The starting design is an antibody Fv that sits against the strands of a sporulation protein from Bacillaceae.

Target: MLLRKWMSRLGIGAAKIDLVLDSEIYKQGDVINGRYDIYGGTIEQKLKRIESDLVQTLNGKETHILNNCIYTASTVMAEENRAISFKCRLPEQLPLTDEKTTYKFVTKLIFENGTDSLDHDEIRVIPQ

Starting design: VH: QVQLQQWGAGLLKPSETLSLTCAVYGGSINNYFWSWIRQPPGKGLEWIGEIDDSGSTNYNPSLKSRVTMSVDTSKNQFSLKVSSVTAADTAVYFCAREAGLGLGFDVWGKGTTVTVSS VL: QSVLTQPPSASGTPGQRVSISCSGSSSYSLGEFVWWYQQLPGTAPKLLIFSNFNRPSGVPDRFSGSKSGTSASLAISGLRSEDEADYYCAATNSGGSTWVFGTGTKVTVL

Here is the predicted structure of the unmutated complex.
């Protein structure tokens, strides 16, 4: 019990997040639908906020295109599974995916105890 | 922190066009969905439609033929028009922000009372 | 008109637990996610629960949501006089492009 609580503060056995999207390929200006699946860790954790960014990598340089934040007071119980709906619109003029340009969603669950959980989900952007 | 202020004519005659505007303060209109929701006296909430910063819209199918929404990103504002009003359009009209990540309507205006004379 | 079905009223005494159901109708199937809104008299609605059972920051933990298949529920534990309000569920279609509200439930604290 005490060891699991201590290990969770170091990130061991922390809750995890997985973004599940309705596709892997989107047109410029598409509305993306999906959900976040949250898997509880070994102890309960009080969620402070969720951050979700669309990140472009161009020639190895990352730029955050969209920034979203949700403040919540929900508790994720040990080994609890829950989901949060996801909806996002891609910009109409978003550069297309190619050999030097890639896109991913980077999601962070930030807990009141100072730990966080991170997920990355790649997408491809094609012409309308 | 983000606040919505709304305005528009409160008294209309049948067949006139309802026109309401909502301004966004303390945040940007970009990268969000913006909705109008109405509530007739003593009745429940009815979603009218949404618009994003590109001007793309989705409307309640039961109202679609009479509803037009628009956005002016340079003014940080979005608007509602409902044509050919009747007494059934008498309601309090709210604007609201739909936050991303599935939060739903997290910020609401205070409402505008619209009365259509009989 | 598409609407979600809720009981028109619910009541309890202070300290009790009150539950409010939300379900589809003959014209609308309840999707995967449900939202709950509280509307105090004379005010705009306020987001209470998102994505079935998640609370925004500032919402007391005595408010809880649940979802089972085609039905959702809001529970208020430790009922207080300030909880006397109208409560609405909401959902979207599968594409997230349209919203529908429930018929509303007036909660009375006796």

Binder residues carry H: or L: for the heavy or light chain, target residues have no prefix, and each chain is numbered sequentially. All structures and outcomes here are computed predictions of the interface, not measurements.

In CDR-H3, H:Leu101 rests among Tyr36, Ser52, Asn68, Ile70 and Phe86. H:Glu50 and H:Glu98 form salt bridges with Lys87, as H:Asp52 and H:Asp53 do with Arg89. CDR-L2 runs along Tyr71 to Ser74 and reaches Arg82, Ile84 and Ser85. Each round makes swaps in the template, the best design so far, and is judged against it.

Does binding get worse or better with H:L101I? Better, the prediction says. Isoleucine keeps leucine's contacts with Tyr36, Asn68 and Ile70 but gives up Ser52 and Phe86, while neighbouring H:Gly100 gains a backbone hydrogen bond with Lys87. Branching closer to the backbone may help the loop settle against that strand. The swap enters the template.

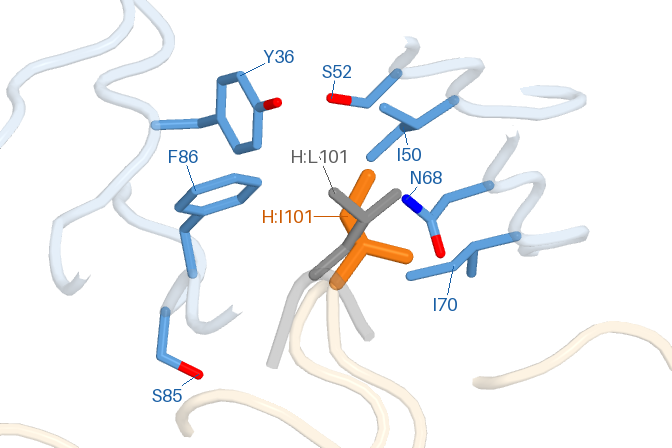
H:L101I is shown near Tyr36, Asn68, Ile70 and Phe86, with the old side chain gray, the new one orange and target residues blue. These views use one predicted model apiece and draw its polar contacts as dashes; some don't hold up in repeat predictions, and the text doesn't count them.

Would H:G100N/L:F53N disrupt binding? No, it is predicted to enhance binding greatly. H:Asn100 keeps the backbone bond with Lys87 and adds a hydrogen bond to Asn68. In CDR-L2, where phenylalanine leaned on Arg82, L:Asn53 hydrogen-bonds to it through both backbone and side chain. Polar partners seem to suit these sites, though the credit cannot be divided. Both swaps are carried forward.

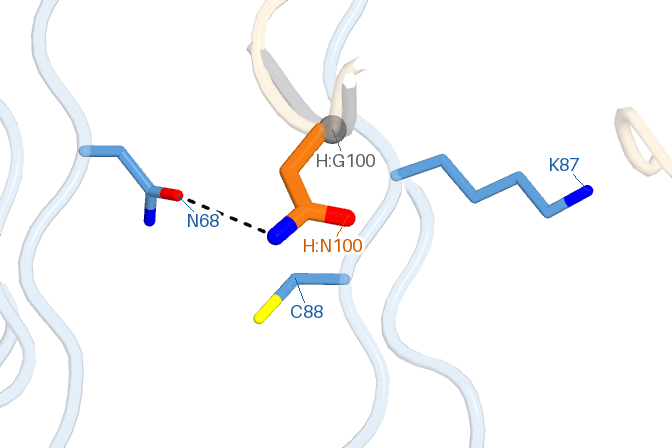
H:G100N is shown beside Asn68, Lys87 and Cys88.

Does the H:N100I/L:N53S variant lose affinity? Yes, a loss is expected. H:Ile100 lies against Asn68 and Cys88 and retains the backbone bond, but its side chain cannot hydrogen-bond to Asn68. The shorter L:Ser53 only grazes Arg82. The missing polar bonds at either site could be responsible, and the template keeps both asparagines.

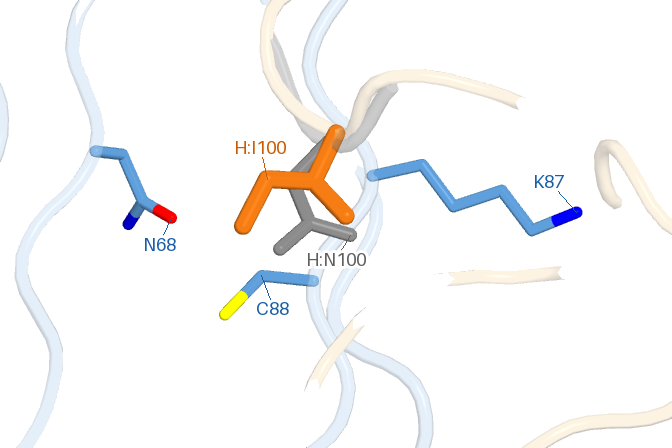
H:N100I is shown with Asn68, Lys87 and Cys88.

What is the verdict on L:S51Y: tighter, looser or the same? Far looser, as modelled. This CDR-L2 serine nestles against Ile84 and hydrogen-bonds to the backbone of Ser85. The tyrosine variant cannot be placed reliably, so its contacts are unknown, but the ring may be too bulky for a spot so near the target's backbone. Serine stays.

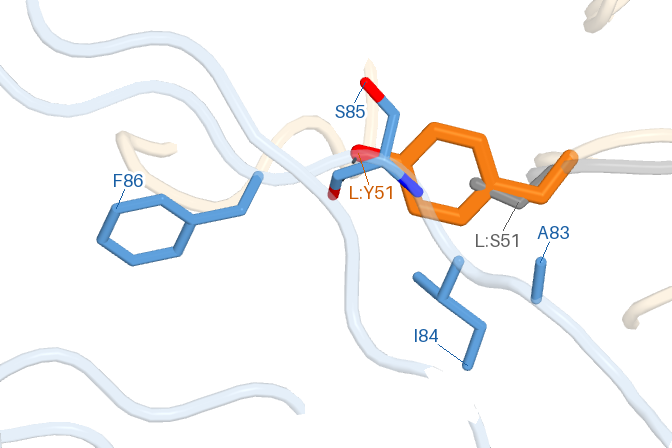
L:S51Y is shown along the stretch from Ala83 to Phe86.

Is L:P56L expected to keep, gain or lose binding? The expectation is a loss. Proline and leucine alike only brush Tyr71, Thr72 and Ala73, and adjacent L:Ser57 even gains contact with Thr72, so the contacts do not explain the result. Proline's rigidity may help shape CDR-L2, and the template retains it.

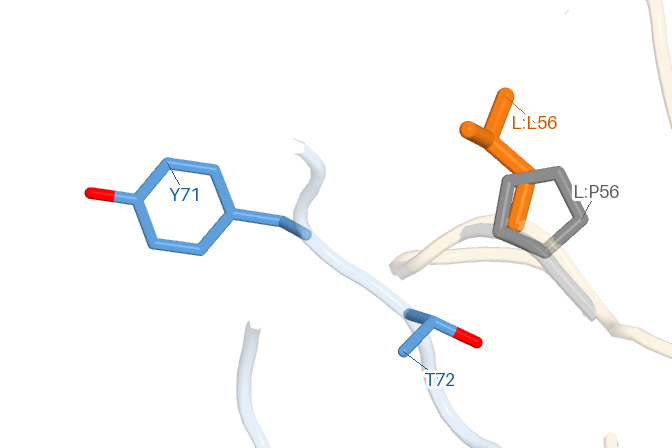
L:P56L is shown next to Tyr71 and Thr72.

Is binding worse or better with H:A99N? Better, by the computation. This CDR-H3 alanine has no lasting contact with the target, whereas asparagine just reaches Cys69 and Ile70. H:Asn100 also settles against Lys87, although H:Phe33 leaves Arg89 and L:Trp35 leaves Ser85. These mixed changes offer no clear cause. The swap joins the template.

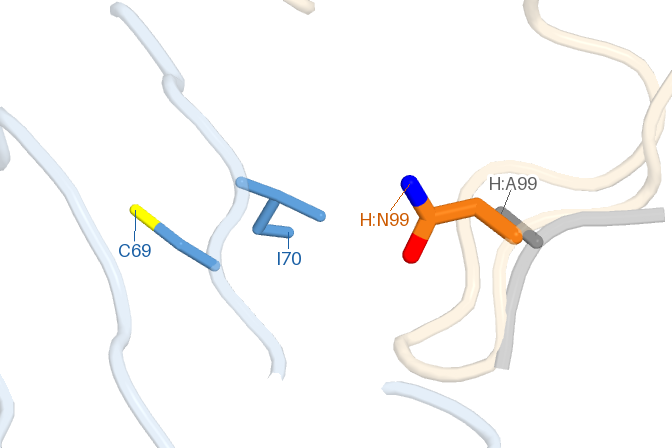
H:A99N is shown with Cys69 and Ile70.

Would L:S51D disrupt binding? No, predicted binding looks about the same. Aspartate preserves serine's contact with Ile84 and its bond to the Ser85 backbone, and adds packing and a side-chain hydrogen bond with Ser85. Meanwhile H:Ser54 loses touch with Glu92, and L:Phe33 with Ile84, perhaps cancelling the gain. The template is unchanged.

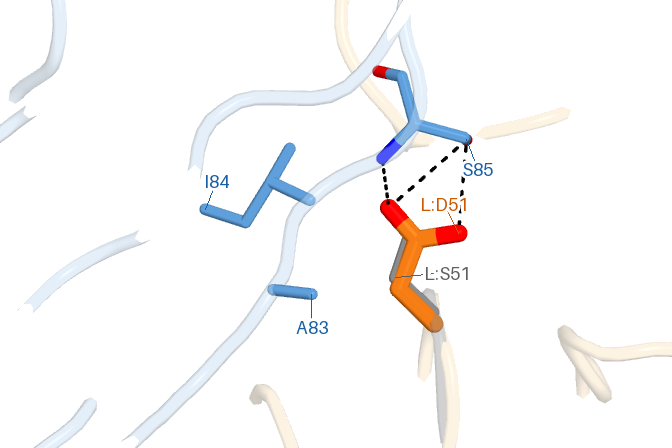
L:S51D is shown beside Ala83, Ile84 and Ser85.

Does the L:G96F variant lose affinity? No, it gains predicted affinity. Glycine at this CDR-L3 position offers only a backbone hydrogen bond to Lys87. Phenylalanine keeps that bond and lies across Asn33, Ser85 and Lys87, plausibly covering surface that glycine leaves open. Elsewhere, H:Asn31 gains a hydrogen bond to Asn68, H:Asn99 gains one to the Cys69 backbone, and H:Ile101 meets Cys69, while H:Leu103 leaves Ile70. The template takes the swap.

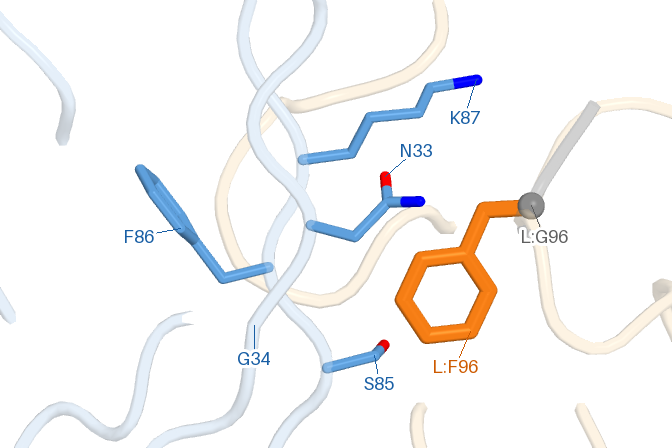
L:G96F is shown near Asn33, Ser85 and Lys87.

Is binding tighter, looser or the same with L:S51N/L:F96G? Looser, in the prediction. L:Asn51 makes the same contacts with Ile84 and Ser85 that serine now does. The return to glycine removes the ring's packing, and the bonds from H:Asn31 to Asn68 and H:Asn99 to Cys69 disappear. That fits the ring's earlier benefit, although a cost from L:Asn51 cannot be excluded. Neither swap is kept.

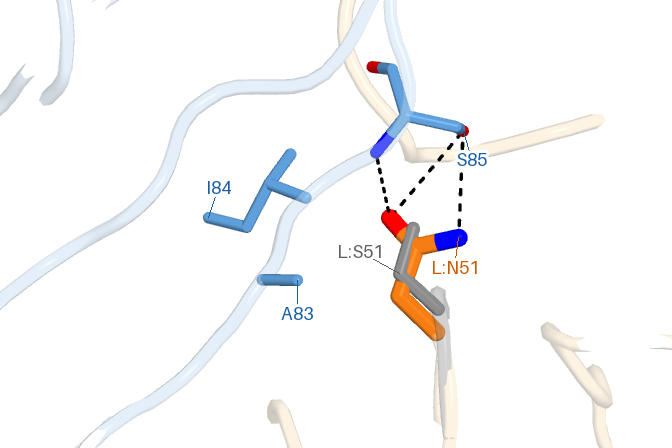
L:S51N is shown with Ala83, Ile84 and Ser85.

Should H:D53Q keep, gain or lose binding? It is expected to keep it. Neutral glutamine gives up this CDR-H2 salt bridge with Arg89 and finds no stable partner. However, H:Asp52 still pairs with that arginine and H:Ser56 gains a hydrogen bond to it, which may compensate. Aspartate remains in the template.

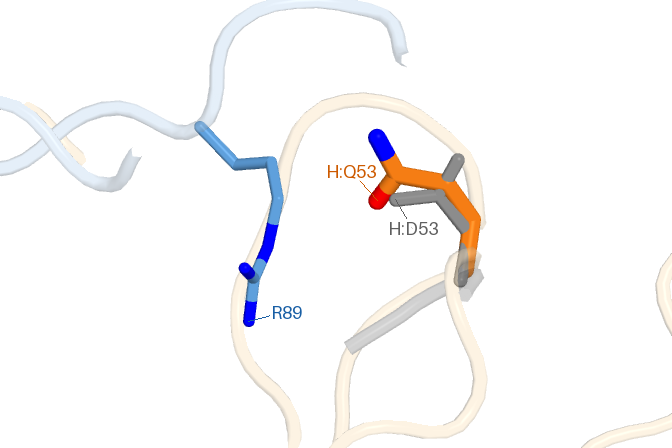
H:D53Q is shown beside Arg89.

Does binding get worse or better with H:I101S/H:L103T? Far worse, as computed. In the template, H:Ile101 touches Tyr36, Ile50, Asn68, Cys69, Ile70 and Phe86, while H:Leu103 covers Ser85 to Lys87. The smaller, polar replacements each rest only on Ile70, and H:Gly102 between them loses its backbone pairing with Ser85. Together the swaps probably strip CDR-H3 of its hydrophobic anchor. Both are dropped.

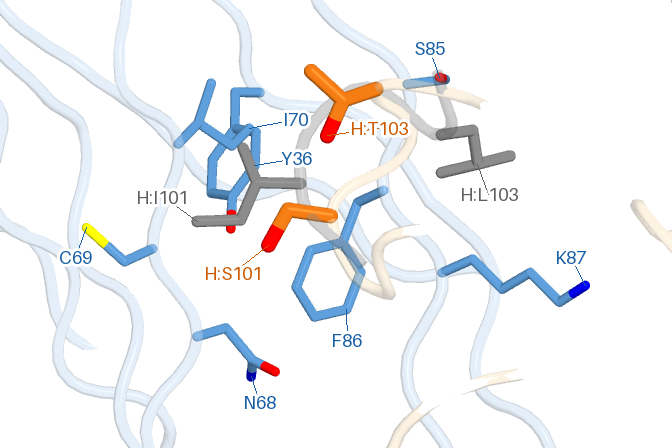
H:I101S/H:L103T is shown among Tyr36, Asn68, Ile70, Ser85, Phe86 and Lys87.

Would L:G95T/L:F96D disrupt binding? Yes, modelled binding weakens. Neither new residue holds on to the target, so the backbone bonds to Asn33 and Lys87 vanish along with the ring's packing. Aspartate forms no salt bridge with Lys87 despite its charge. Threonine may also resist a loop shape that glycine allows, but the two effects cannot be separated. The template stands.

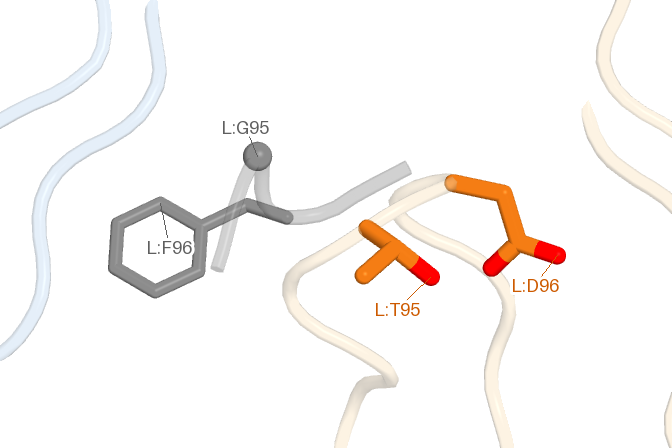
L:G95T/L:F96D is shown with the old binder laid onto the new pose and no target residue close enough to draw.

Does the L:F50I variant lose affinity? No, predicted affinity is roughly preserved. This framework phenylalanine lies against Ile70, Thr72 and Ile84, whereas isoleucine scarcely reaches Ile70. The ring apparently contributes less than its contacts suggest. With nothing gained, the template keeps phenylalanine.

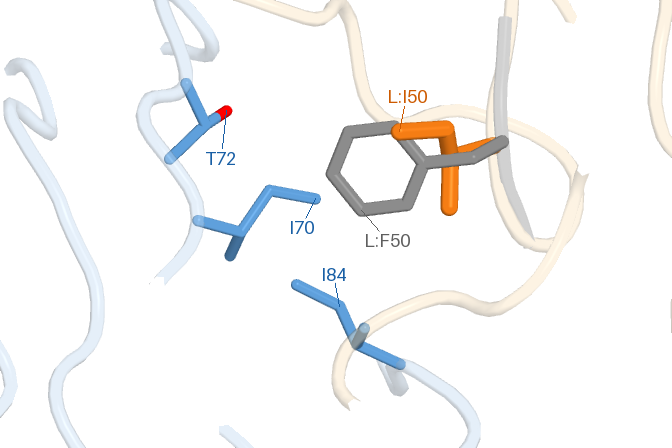
L:F50I is shown near Ile70, Thr72 and Ile84.

What is the verdict on H:I101V: tighter, looser or the same? Looser, as modelled. Valine, one carbon smaller, still meets Tyr36, Asn68, Ile70 and Phe86 but no longer reaches Ile50 or Cys69, and H:Asn31 loses its bond to Asn68. Since valine shares isoleucine's branching, reach appears to matter as well as shape. Isoleucine stays.

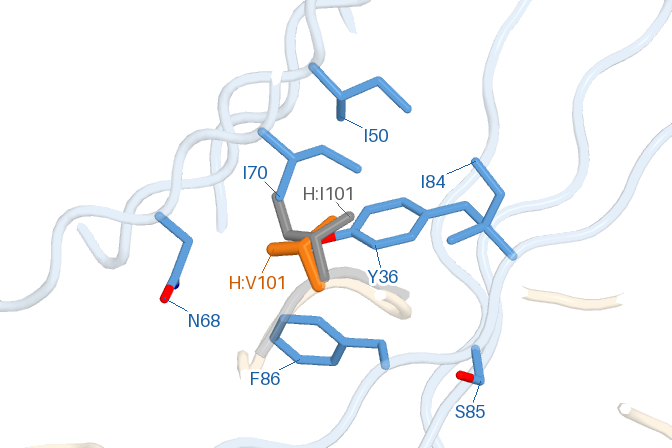
H:I101V is shown among Tyr36, Ile50, Asn68, Ile70 and Phe86.

The best design overall carries H:A99N/H:G100N/H:L101I and L:F53N/L:G96F. It is predicted to bind far better than the start, and its interface is modelled with confidence.

Final design: VH: QVQLQQWGAGLLKPSETLSLTCAVYGGSINNYFWSWIRQPPGKGLEWIGEIDDSGSTNYNPSLKSRVTMSVDTSKNQFSLKVSSVTAADTAVYFCARENNIGLGFDVWGKGTTVTVSS VL: QSVLTQPPSASGTPGQRVSISCSGSSSYSLGEFVWWYQQLPGTAPKLLIFSNNNRPSGVPDRFSGSKSGTSASLAISGLRSEDEADYYCAATNSGFSTWVFGTGTKVTVL

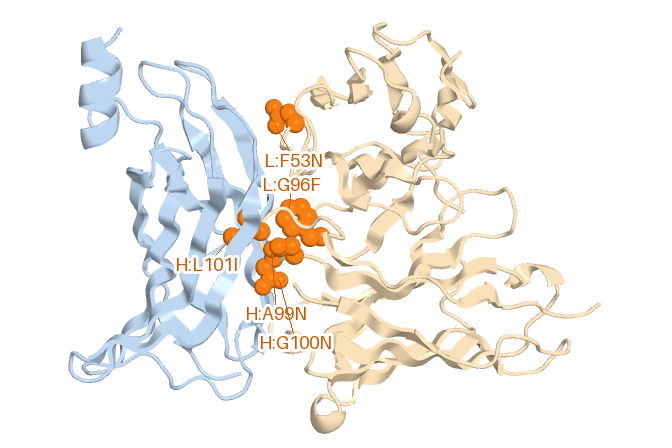
The whole final complex is shown with the target pale blue, the binder pale orange and the side chains that differ from the start as orange spheres.

Against this target, the predictions favor a CDR-H3 that combines hydrophobic packing with hydrogen bonds. Isoleucine at H:101 suits the patch around Tyr36, Ile70 and Phe86 better than leucine or valine, with H:Leu103 packed alongside. Asparagines at H:99 and H:100 bond to Cys69 and Asn68, while the loop's backbone pairs with Ser85 and Lys87. Acidic side chains meet Lys87 and Arg89, though the charge at H:53 looks dispensable.

On the light chain, they favor phenylalanine at L:96 beside L:Gly95, a small polar residue such as serine or aspartate at L:51, and proline at L:56. Asparagine at L:53 is supported only in company with H:Asn100, and L:50 tolerates isoleucine. They argue against a bulky ring at L:51, against removing the ring at L:96, and against making H:101 and H:103 both small and polar.